Biochemist: The target is a YgjP-like metallopeptidase domain-containing protein from Anaerovibrio, possibly just one domain of it: MRKAIRNLAAGHPMPYRGVTYSLEIRKTLDKPQVKIDGDRLKVNFYKDHPEVPVQVPLVKWYRRRAQHYIISRTAYWSEEMGVSFNKIFIKDQDSRWGSCSSLRNLNFNWRIIMAPDEVIDYLLIHELAHLKEMNHSAAFWKLVSQYDPKYKLHRQWLKDNGKAIFLLLPKLPVSLLDSIFFHVD

The starting design is a 70-residue minibinder: SREEELEDFRTELRNLFPVMYYVVQDYTAAKASGEDDEDAFTDEEYEKAVKAFFEQLPELINKYSGVLFN

Predicted starting complex, target first:
């Protein structure tokens, strides 16, 4: 049995940077558009033809916001921590939030943009700390705690809330989007 | 079964074509407007989507050729 893309309903809670917005879907003859307006996340969407799942413009919107915010915040923390990195990649992995490669590339799952700002900062500090301490040693956590003294709280937040975030917008069964938005090794 | 395989083919078409249509619509509307739209697909993204579409469609047809052509 092949997995069909499941549509989200109007009114569904949509998190962005720790704030939950109510999904609003509008039929339109104009191009699809996604924006925050008050307590709403508004999606202009062709419903009748073609049958584009609302997840497609939503994933594009979240990915763009994640890329912009993460690049800016990582530059800030890199300077504060006195480390340098090569490149940032925004990823669409099923269960992993981030990684740091031996080439000093930082990888972040776009879904982290749904978390509160302090939890986003925790993840950035965590991956940047790997540029000095590759293993999750006592020295690594000392480094993390220097820049995020509440890191245990933020790490716990990801444990408590991560599954719900991944289930909200799971990886879409359309590899065309992978080619456009995300690095595929 | 043949019918299950045909239904799988229909599902993959239904996933692929509407997404490609959305990409073209988004890109061409942004070009027509002339305004800088940070959310619009870029020229590079559009070109990658067109390339991926032309690669994926023949692969999809080959995958189901047994039920499509026999």
């Amino acid at each position: 049995m092949r997995k069909a893309i499941r549509n989200l309903a109007a009114g569904h809670p949509m998190p962005y940077r720790g704030v939950t917005y109510s999904l609003e879907i509008r039929k339109t003859l104009d191009k699809p558009q996604v924006k925050i307006d008050g307590d709403r996340l508004k999606v202009n969407f062709y419903k009748d033809h073609p049958e584009v799942p609302v997840q497609v413009p939503l994933v594009k919107w979240y990915r763009r916001r994640a890329q912009h915010y993460i690049i800016s915040r990582t530059a800030y923390w890199s300077e504060e921590m006195g480390v340098s990195f090569n490149k940032i990649f925004i990823k669409d992995q099923d269960s992993r939030w981030g990684s740091c490669s031996s080439l000093r590339n930082l990888n972040f799952n776009w879904r982290i943009i749904m978390a509160p700002d302090e939890v986003i900062d925790y993840l950035l500090i965590h991956e940047l700390a790997h540029l000095k301490e590759m293993n999750h040693s006592a020295a690594f956590w000392k480094l993390v705690s220097q820049y995020d003294p509440k890191y245990k709280l933020h790490r716990q937040w990801l444990k408590d809330n991560g599954k719900a975030i991944f289930l909200l917008l799971p990886k879409l069964p359309v590899s065309l989007l992978d080619s456009i938005f995300f690095h595929v090794d | 079964s043949r019918e299950e395989e045909l239904e799988d083919f229909r599902t993959e078409l239904r996933n692929l074509f509407p997404v490609m249509y959305y990409v073209v619509q988004d890109y061409t509307a942004a070009k027509a407007s002339g305004e800088d739209d940070e959310d619009a697909f870029t020229d590079e993204e559009y070109e990658k989507a067109v390339k991926a579409f032309f690669e994926q469609l023949p692969e999809l047809i080959n995958k189901y050729s047994g039920v499509l052509f026999n």

Where does it sit?

Structural biologist: Every structure and binding outcome here is a computed prediction, with no assay behind it. The binder's first helix lies against target P32, Y46 and the stretch from P50 to P57. Both helices reach a hydrophobic patch around target L176 and I180, while the acidic loop between them faces target K31, K60, R64 and R65.

Biochemist: The first step makes two binder replacements, D26N and A52Y. D26 forms a salt bridge with target K60, and A52 grazes target L176 and S179. Is affinity expected to increase?

Structural biologist: No, a decrease is expected, and no reliable binding pose emerges. The lost charge or the bulky tyrosine could be responsible. The starting design remains the current lead.

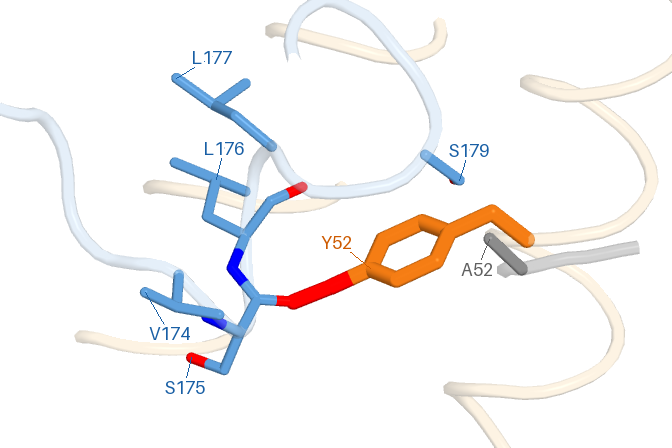
A52Y beside target V174, S175, L176, L177 and S179, with the old side chain gray, the new one orange and target residues blue. Each close-up shows one of several predicted models, with close polar atoms joined by dashes; the discussion ignores those that don't recur across predictions.

Biochemist: D26Q alters the same salt-bridging residue, and A40E a loop residue whose backbone hydrogen-bonds to target R64. Is that favourable?

Structural biologist: No, it is predicted to be strongly unfavourable, and the binder's placement is uncertain. Both amides tried at position 26 remove the charge facing target K60, which may matter, though neither is tested alone.

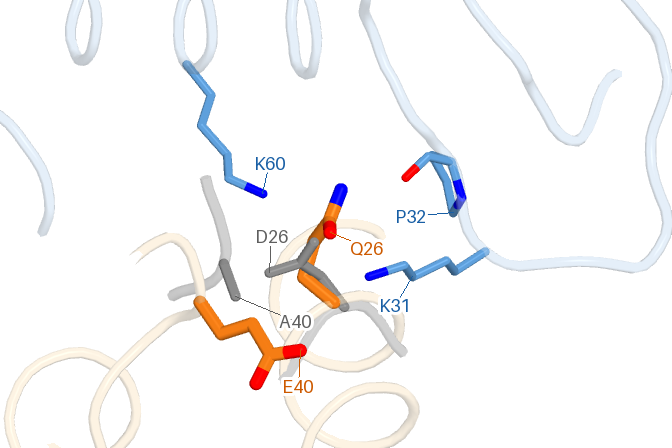
D26Q and A40E overlaid on the earlier pose, with target K31, P32 and K60.

Biochemist: Take Y22A with A29R, in the first helix. Y22 rests on target P32, V52, V56 and P57, while A29 brushes target K31. Improvement or regression?

Structural biologist: A large predicted regression, without a dependable pose. Removing the ring probably leaves a hydrophobic surface uncovered, and arginine may also repel target K31.

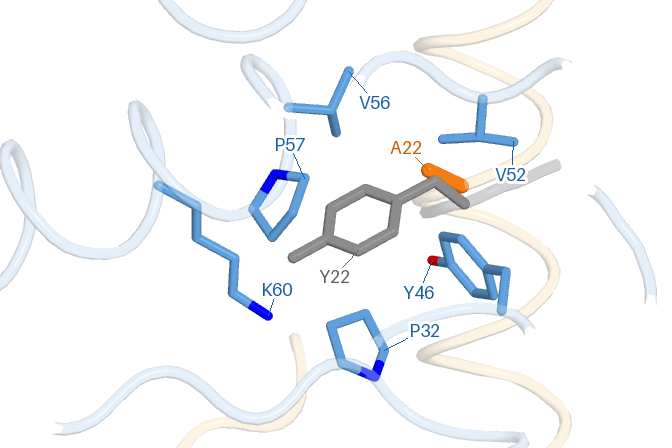
Y22A among target P32, Y46, V52, V56, P57 and K60.

Biochemist: D8 lies against target R2, and Q25 against target Y46. Do D8N and Q25K make it bind better?

Structural biologist: No, modelled binding stays about the same, so neither is kept. N8 touches target M1 and R2 and hydrogen-bonds to the R2 backbone. K25 still meets target Y46, perhaps because its carbon chain serves much as glutamine's does.

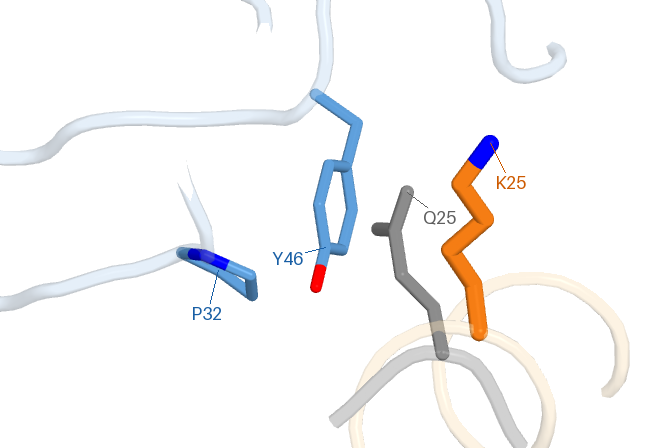
Q25K beside target P32 and Y46.

Biochemist: How would you classify D8Y with F41Y? D8 contacts target R2, and F41, in the loop, sits against target K60, I180 and F181.

Structural biologist: As sharply affinity-reducing in the prediction, with no trustworthy pose. An added hydroxyl at 41 may be costly to bury among nonpolar side chains, but the tyrosine at 8 could contribute too.

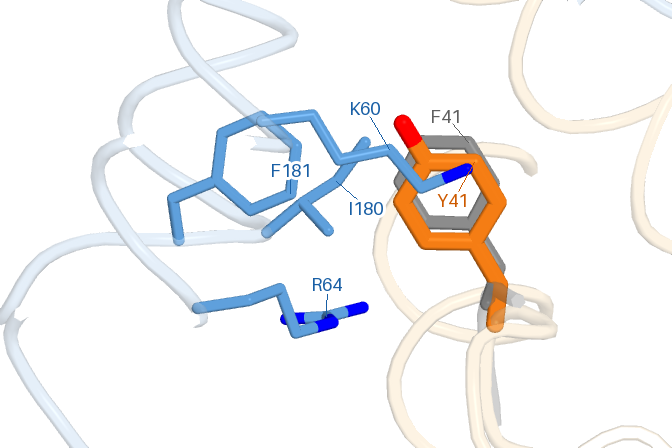
F41Y overlaid on the earlier pose, with target K60, R64, I180 and F181.

Biochemist: Q25L alone replaces the glutamine resting on target Y46. Should we expect higher affinity?

Structural biologist: Yes, a large increase is expected, and this becomes the current lead. L25 settles against target P32 and H49, whose rings probably suit a nonpolar side chain better than an amide. Elsewhere, binder L16 gains target V174 while binder V19 loses it, and binder F41 reaches target L177.

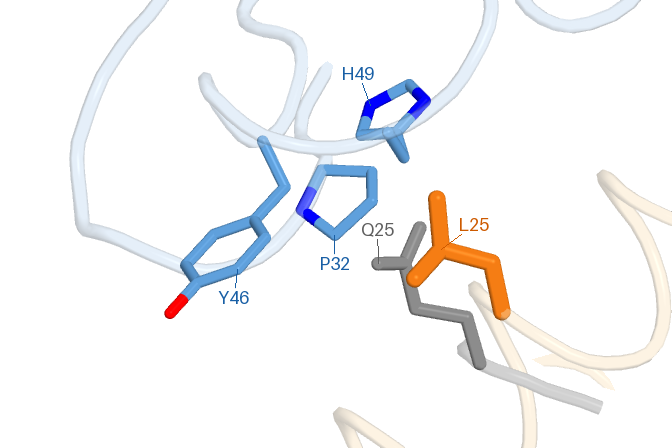
Q25L with target P32, Y46 and H49.

Biochemist: In the second helix, K48 only skims target S179 and I180, and A49 target L176 and I180. Are K48I and A49G favourable?

Structural biologist: Yes, the pair is computed to be favourable, and both carry forward. I48 lies against target I180 and H183, while G49 remains marginal, and binder E35 gains a salt bridge with target K31. Isoleucine plausibly extends the hydrophobic contact, although its share is not isolated.

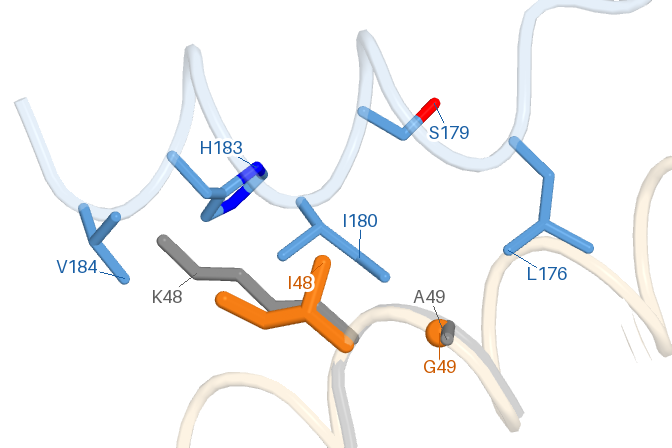
K48I and A49G near target L176, S179, I180, H183 and V184.

Biochemist: Q56N shortens a side chain that hydrogen-bonds to target S175. Is it an improvement or a regression over the current lead?

Structural biologist: A large regression is predicted. N56 touches target V174 but loses the hydrogen bond, and the first helix sheds contacts with target M1 and R2. The amide apparently needs glutamine's extra reach.

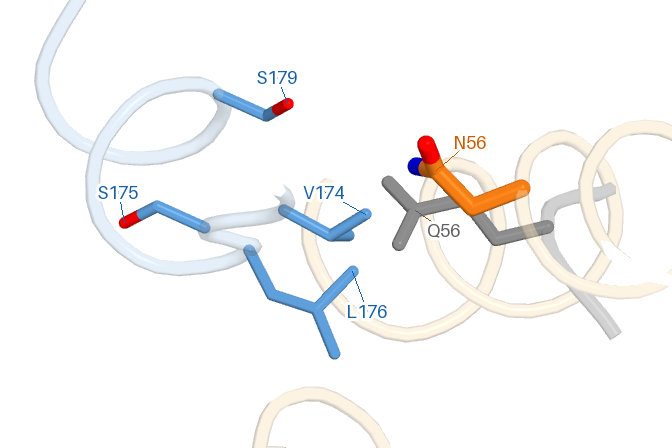
Q56N beside target V174, S175, L176 and S179.

Biochemist: P18 lightly touches target V52 and P53, and Y22 covers target V52, V56, P57 and K60. Do P18A and Y22F improve binding?

Structural biologist: Yes, predicted binding goes up, and both join the current lead. Each keeps the same neighbours, so those contacts alone don't explain the gain. Removing proline may steady the helix, and dropping the hydroxyl may suit this largely nonpolar surface.

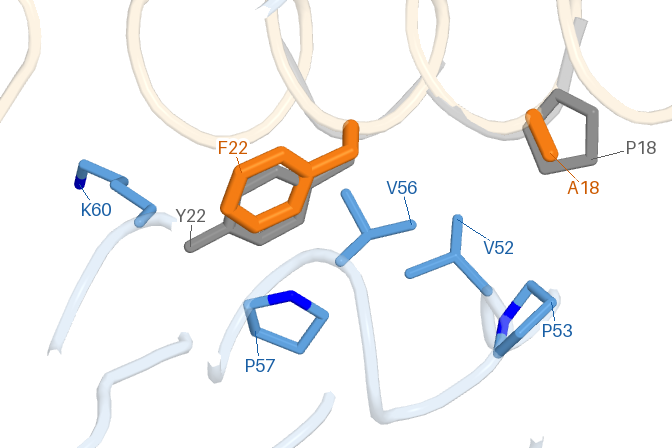
Y22F and P18A with target V52, P53, V56, P57 and K60.

Biochemist: Classify F22V with Y64F. F22 covers that same surface, and Y64 just reaches target K3.

Structural biologist: Affinity-reducing, by prediction. V22 holds target V56 and P57 but loses V52 and K60, and F64 has no lasting contact. Valine is probably too small to span the patch, though the two effects cannot be separated.

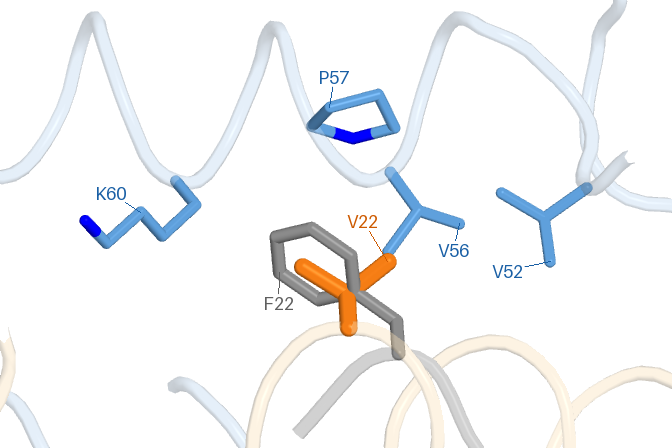
F22V against target V52, V56, P57 and K60.

Biochemist: F22N replaces that ring too, while A29L enlarges an alanine now resting on target Y46. Is an affinity gain expected?

Structural biologist: No, a large decrease is expected, and the pose is unresolved. Every variant lacking an aromatic ring at 22 fares worse, suggesting the ring matters, but each carries a second replacement. Here leucine might also crowd target Y46.

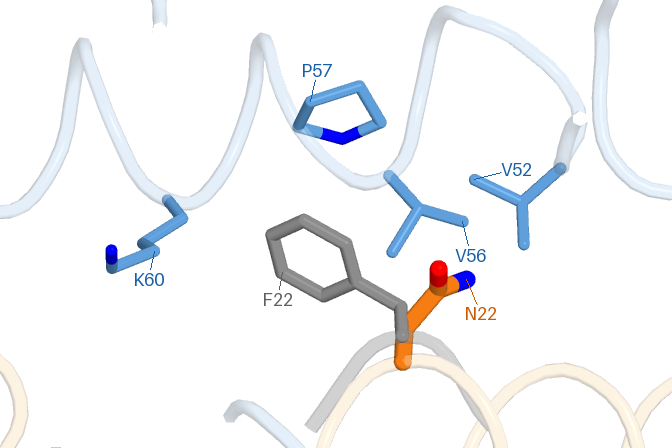
F22N overlaid on the earlier pose, with target V52, V56, P57 and K60.

Biochemist: In the current lead, E38 grazes target R64 and K63 has no regular partner. Is E38Q with K63R favourable?

Structural biologist: It is predicted to be neutral, and is not kept. Q38 still only grazes target R64, and R63 finds no steady contact, so both positions seem peripheral.

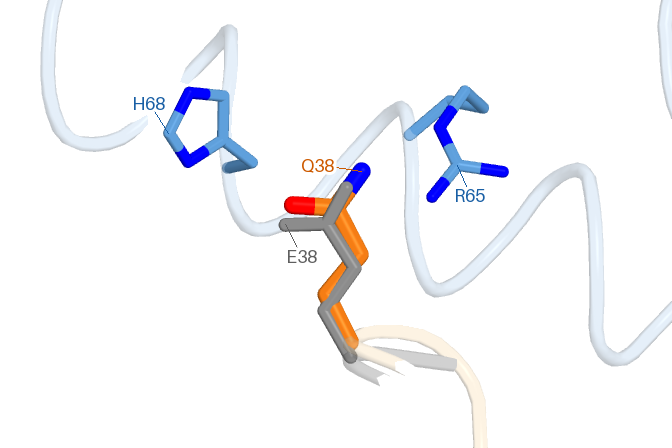
E38Q near target R65 and H68.

Biochemist: Consider Y21W with D37K. Y21 hydrogen-bonds to target H49 and the P50 backbone and leans on P50 and V52, while binder D37 pairs with target K31. Improvement or regression?

Structural biologist: A modelled regression. W21 makes no persistent contact, and K37 puts a positive charge beside target K31. Lost hydrogen bonds, charge repulsion or both could explain it.

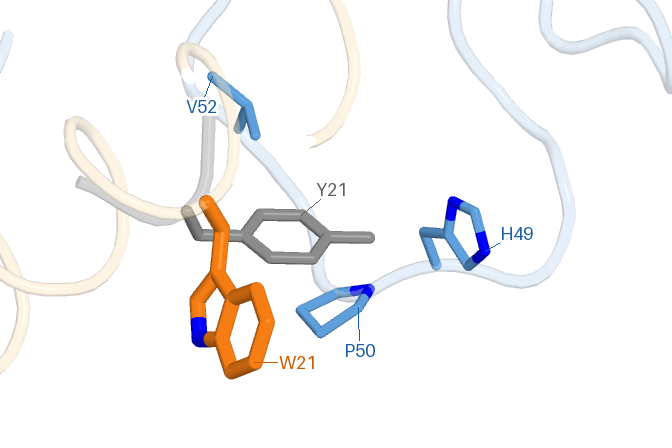
Y21W with target H49, P50 and V52.

Biochemist: T11 sits against target K3 and A4, and F41 against target K60 and I180. Do T11F and F41G make it bind better?

Structural biologist: No, it is predicted to bind far worse. F11 meets target R2, I5 and P173, G41 scarcely reaches target K60 and R64, and binder N15 loses its hydrogen bonds to the target backbone. The new ring may displace the target's N-terminal segment, while glycine likely leaves a gap over target I180.

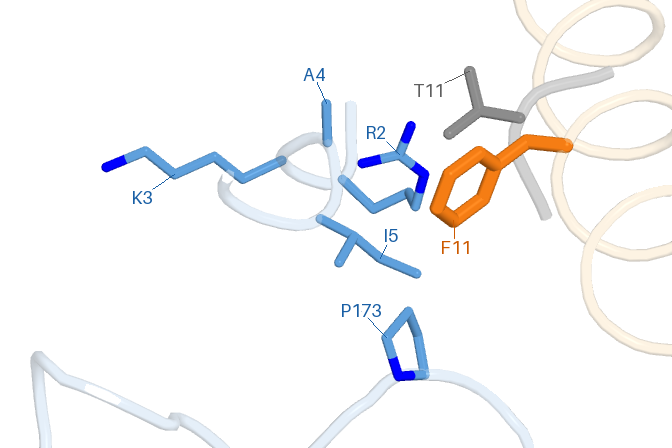
T11F among target R2, K3, A4, I5 and P173.

Biochemist: Which class fits D8L with F53I? D8 now forms a salt bridge with target K3, and F53 contacts target L176.

Structural biologist: Affinity-reducing, as computed. L8 has no stable partner, while I53 still touches target L176. The lost salt bridge is a plausible cause, but removing that charge in the earlier D8N pair is tolerated, so the smaller side chain at 53 may matter too.

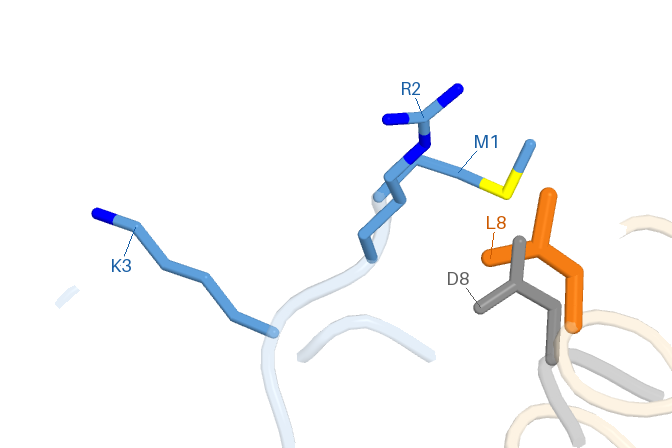
D8L near target M1, R2 and K3.

Biochemist: S33Q lengthens a serine that hardly reaches target K31. Is affinity expected to rise?

Structural biologist: No, essentially no change is expected, and the current lead stands. Q33 does lie against target K31, but contact with a flexible lysine probably adds little.

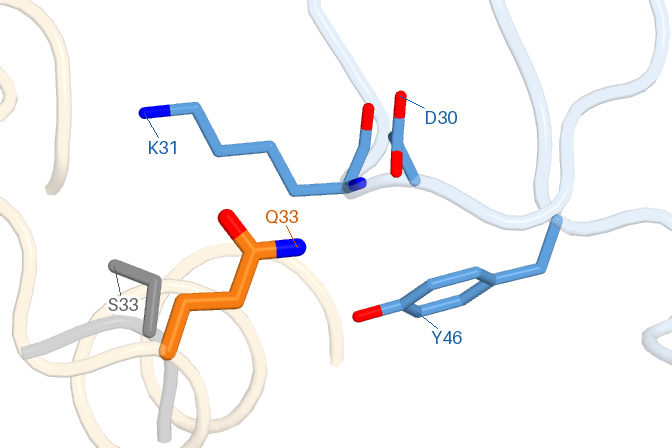
S33Q with target D30, K31 and Y46.

Biochemist: L25 now rests on target P32 and Y46, and G49 skims target L176 and I180. Is L25V with G49F favourable?

Structural biologist: No, the prediction is strongly unfavourable. V25 keeps target Y46 but loses P32. F49 meets target L176, which binder M20 no longer touches. Valine may be too short, and phenylalanine may disturb a close fit.

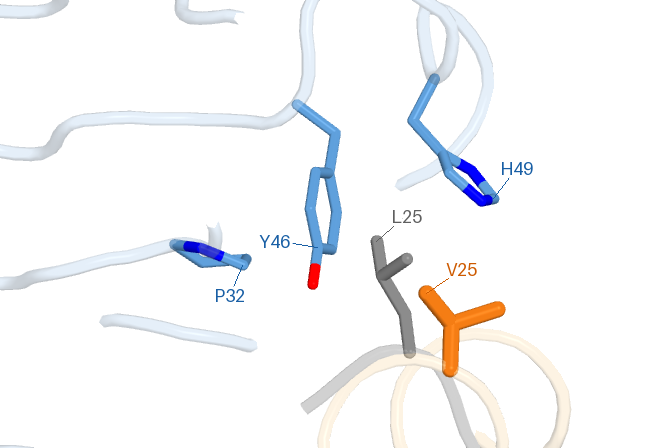
L25V beside target P32, Y46 and H49.

Biochemist: Which design comes out best overall?

Structural biologist: The one carrying P18A, Y22F, Q25L, K48I and A49G. It is predicted to bind far better than the start, with a confidently modelled interface: SREEELEDFRTELRNLFAVMYFVVLDYTAAKASGEDDEDAFTDEEYEIGVKAFFEQLPELINKYSGVLFN

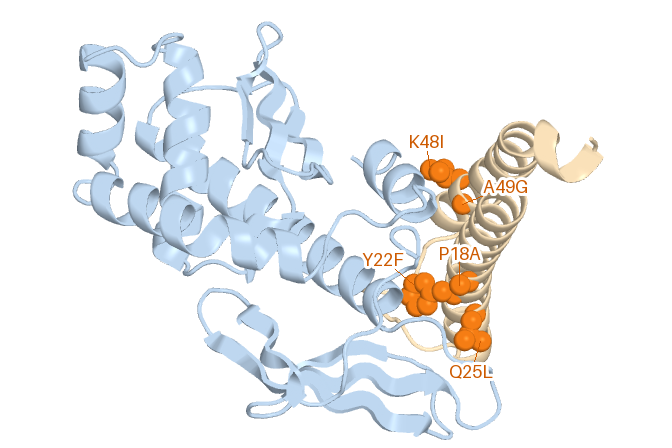
The whole final complex, with the target pale blue, the binder pale orange and side chains that differ from the start as orange spheres.

Biochemist: So what does this target want from a binder?

Structural biologist: The predictions favour well-fitted nonpolar side chains. The clearest case is leucine at binder position 25, against target P32 and Y46. Paired replacements also support phenylalanine at 22 over target V52, V56 and P57, with alanine at 18, and isoleucine at 48 by target I180, with a small residue at 49. Binder V19, M20 and F53 cover target L176, and binder F41 covers target I180.

Around that core, they favour polar groups with suitable reach and charge, most clearly binder Q56 for target S175. Less directly, they support keeping binder Y21 for target H49 and P50, binder N15 for the target's N-terminal backbone, and aspartates at 26 and 37 for target K60 and K31.

Avoid shortening Q56. With the caution that paired replacements require, the predictions also argue against losing the ring at 22, altering F41, adding bulk at 11, 29 or 49, and placing positive charge near target K31.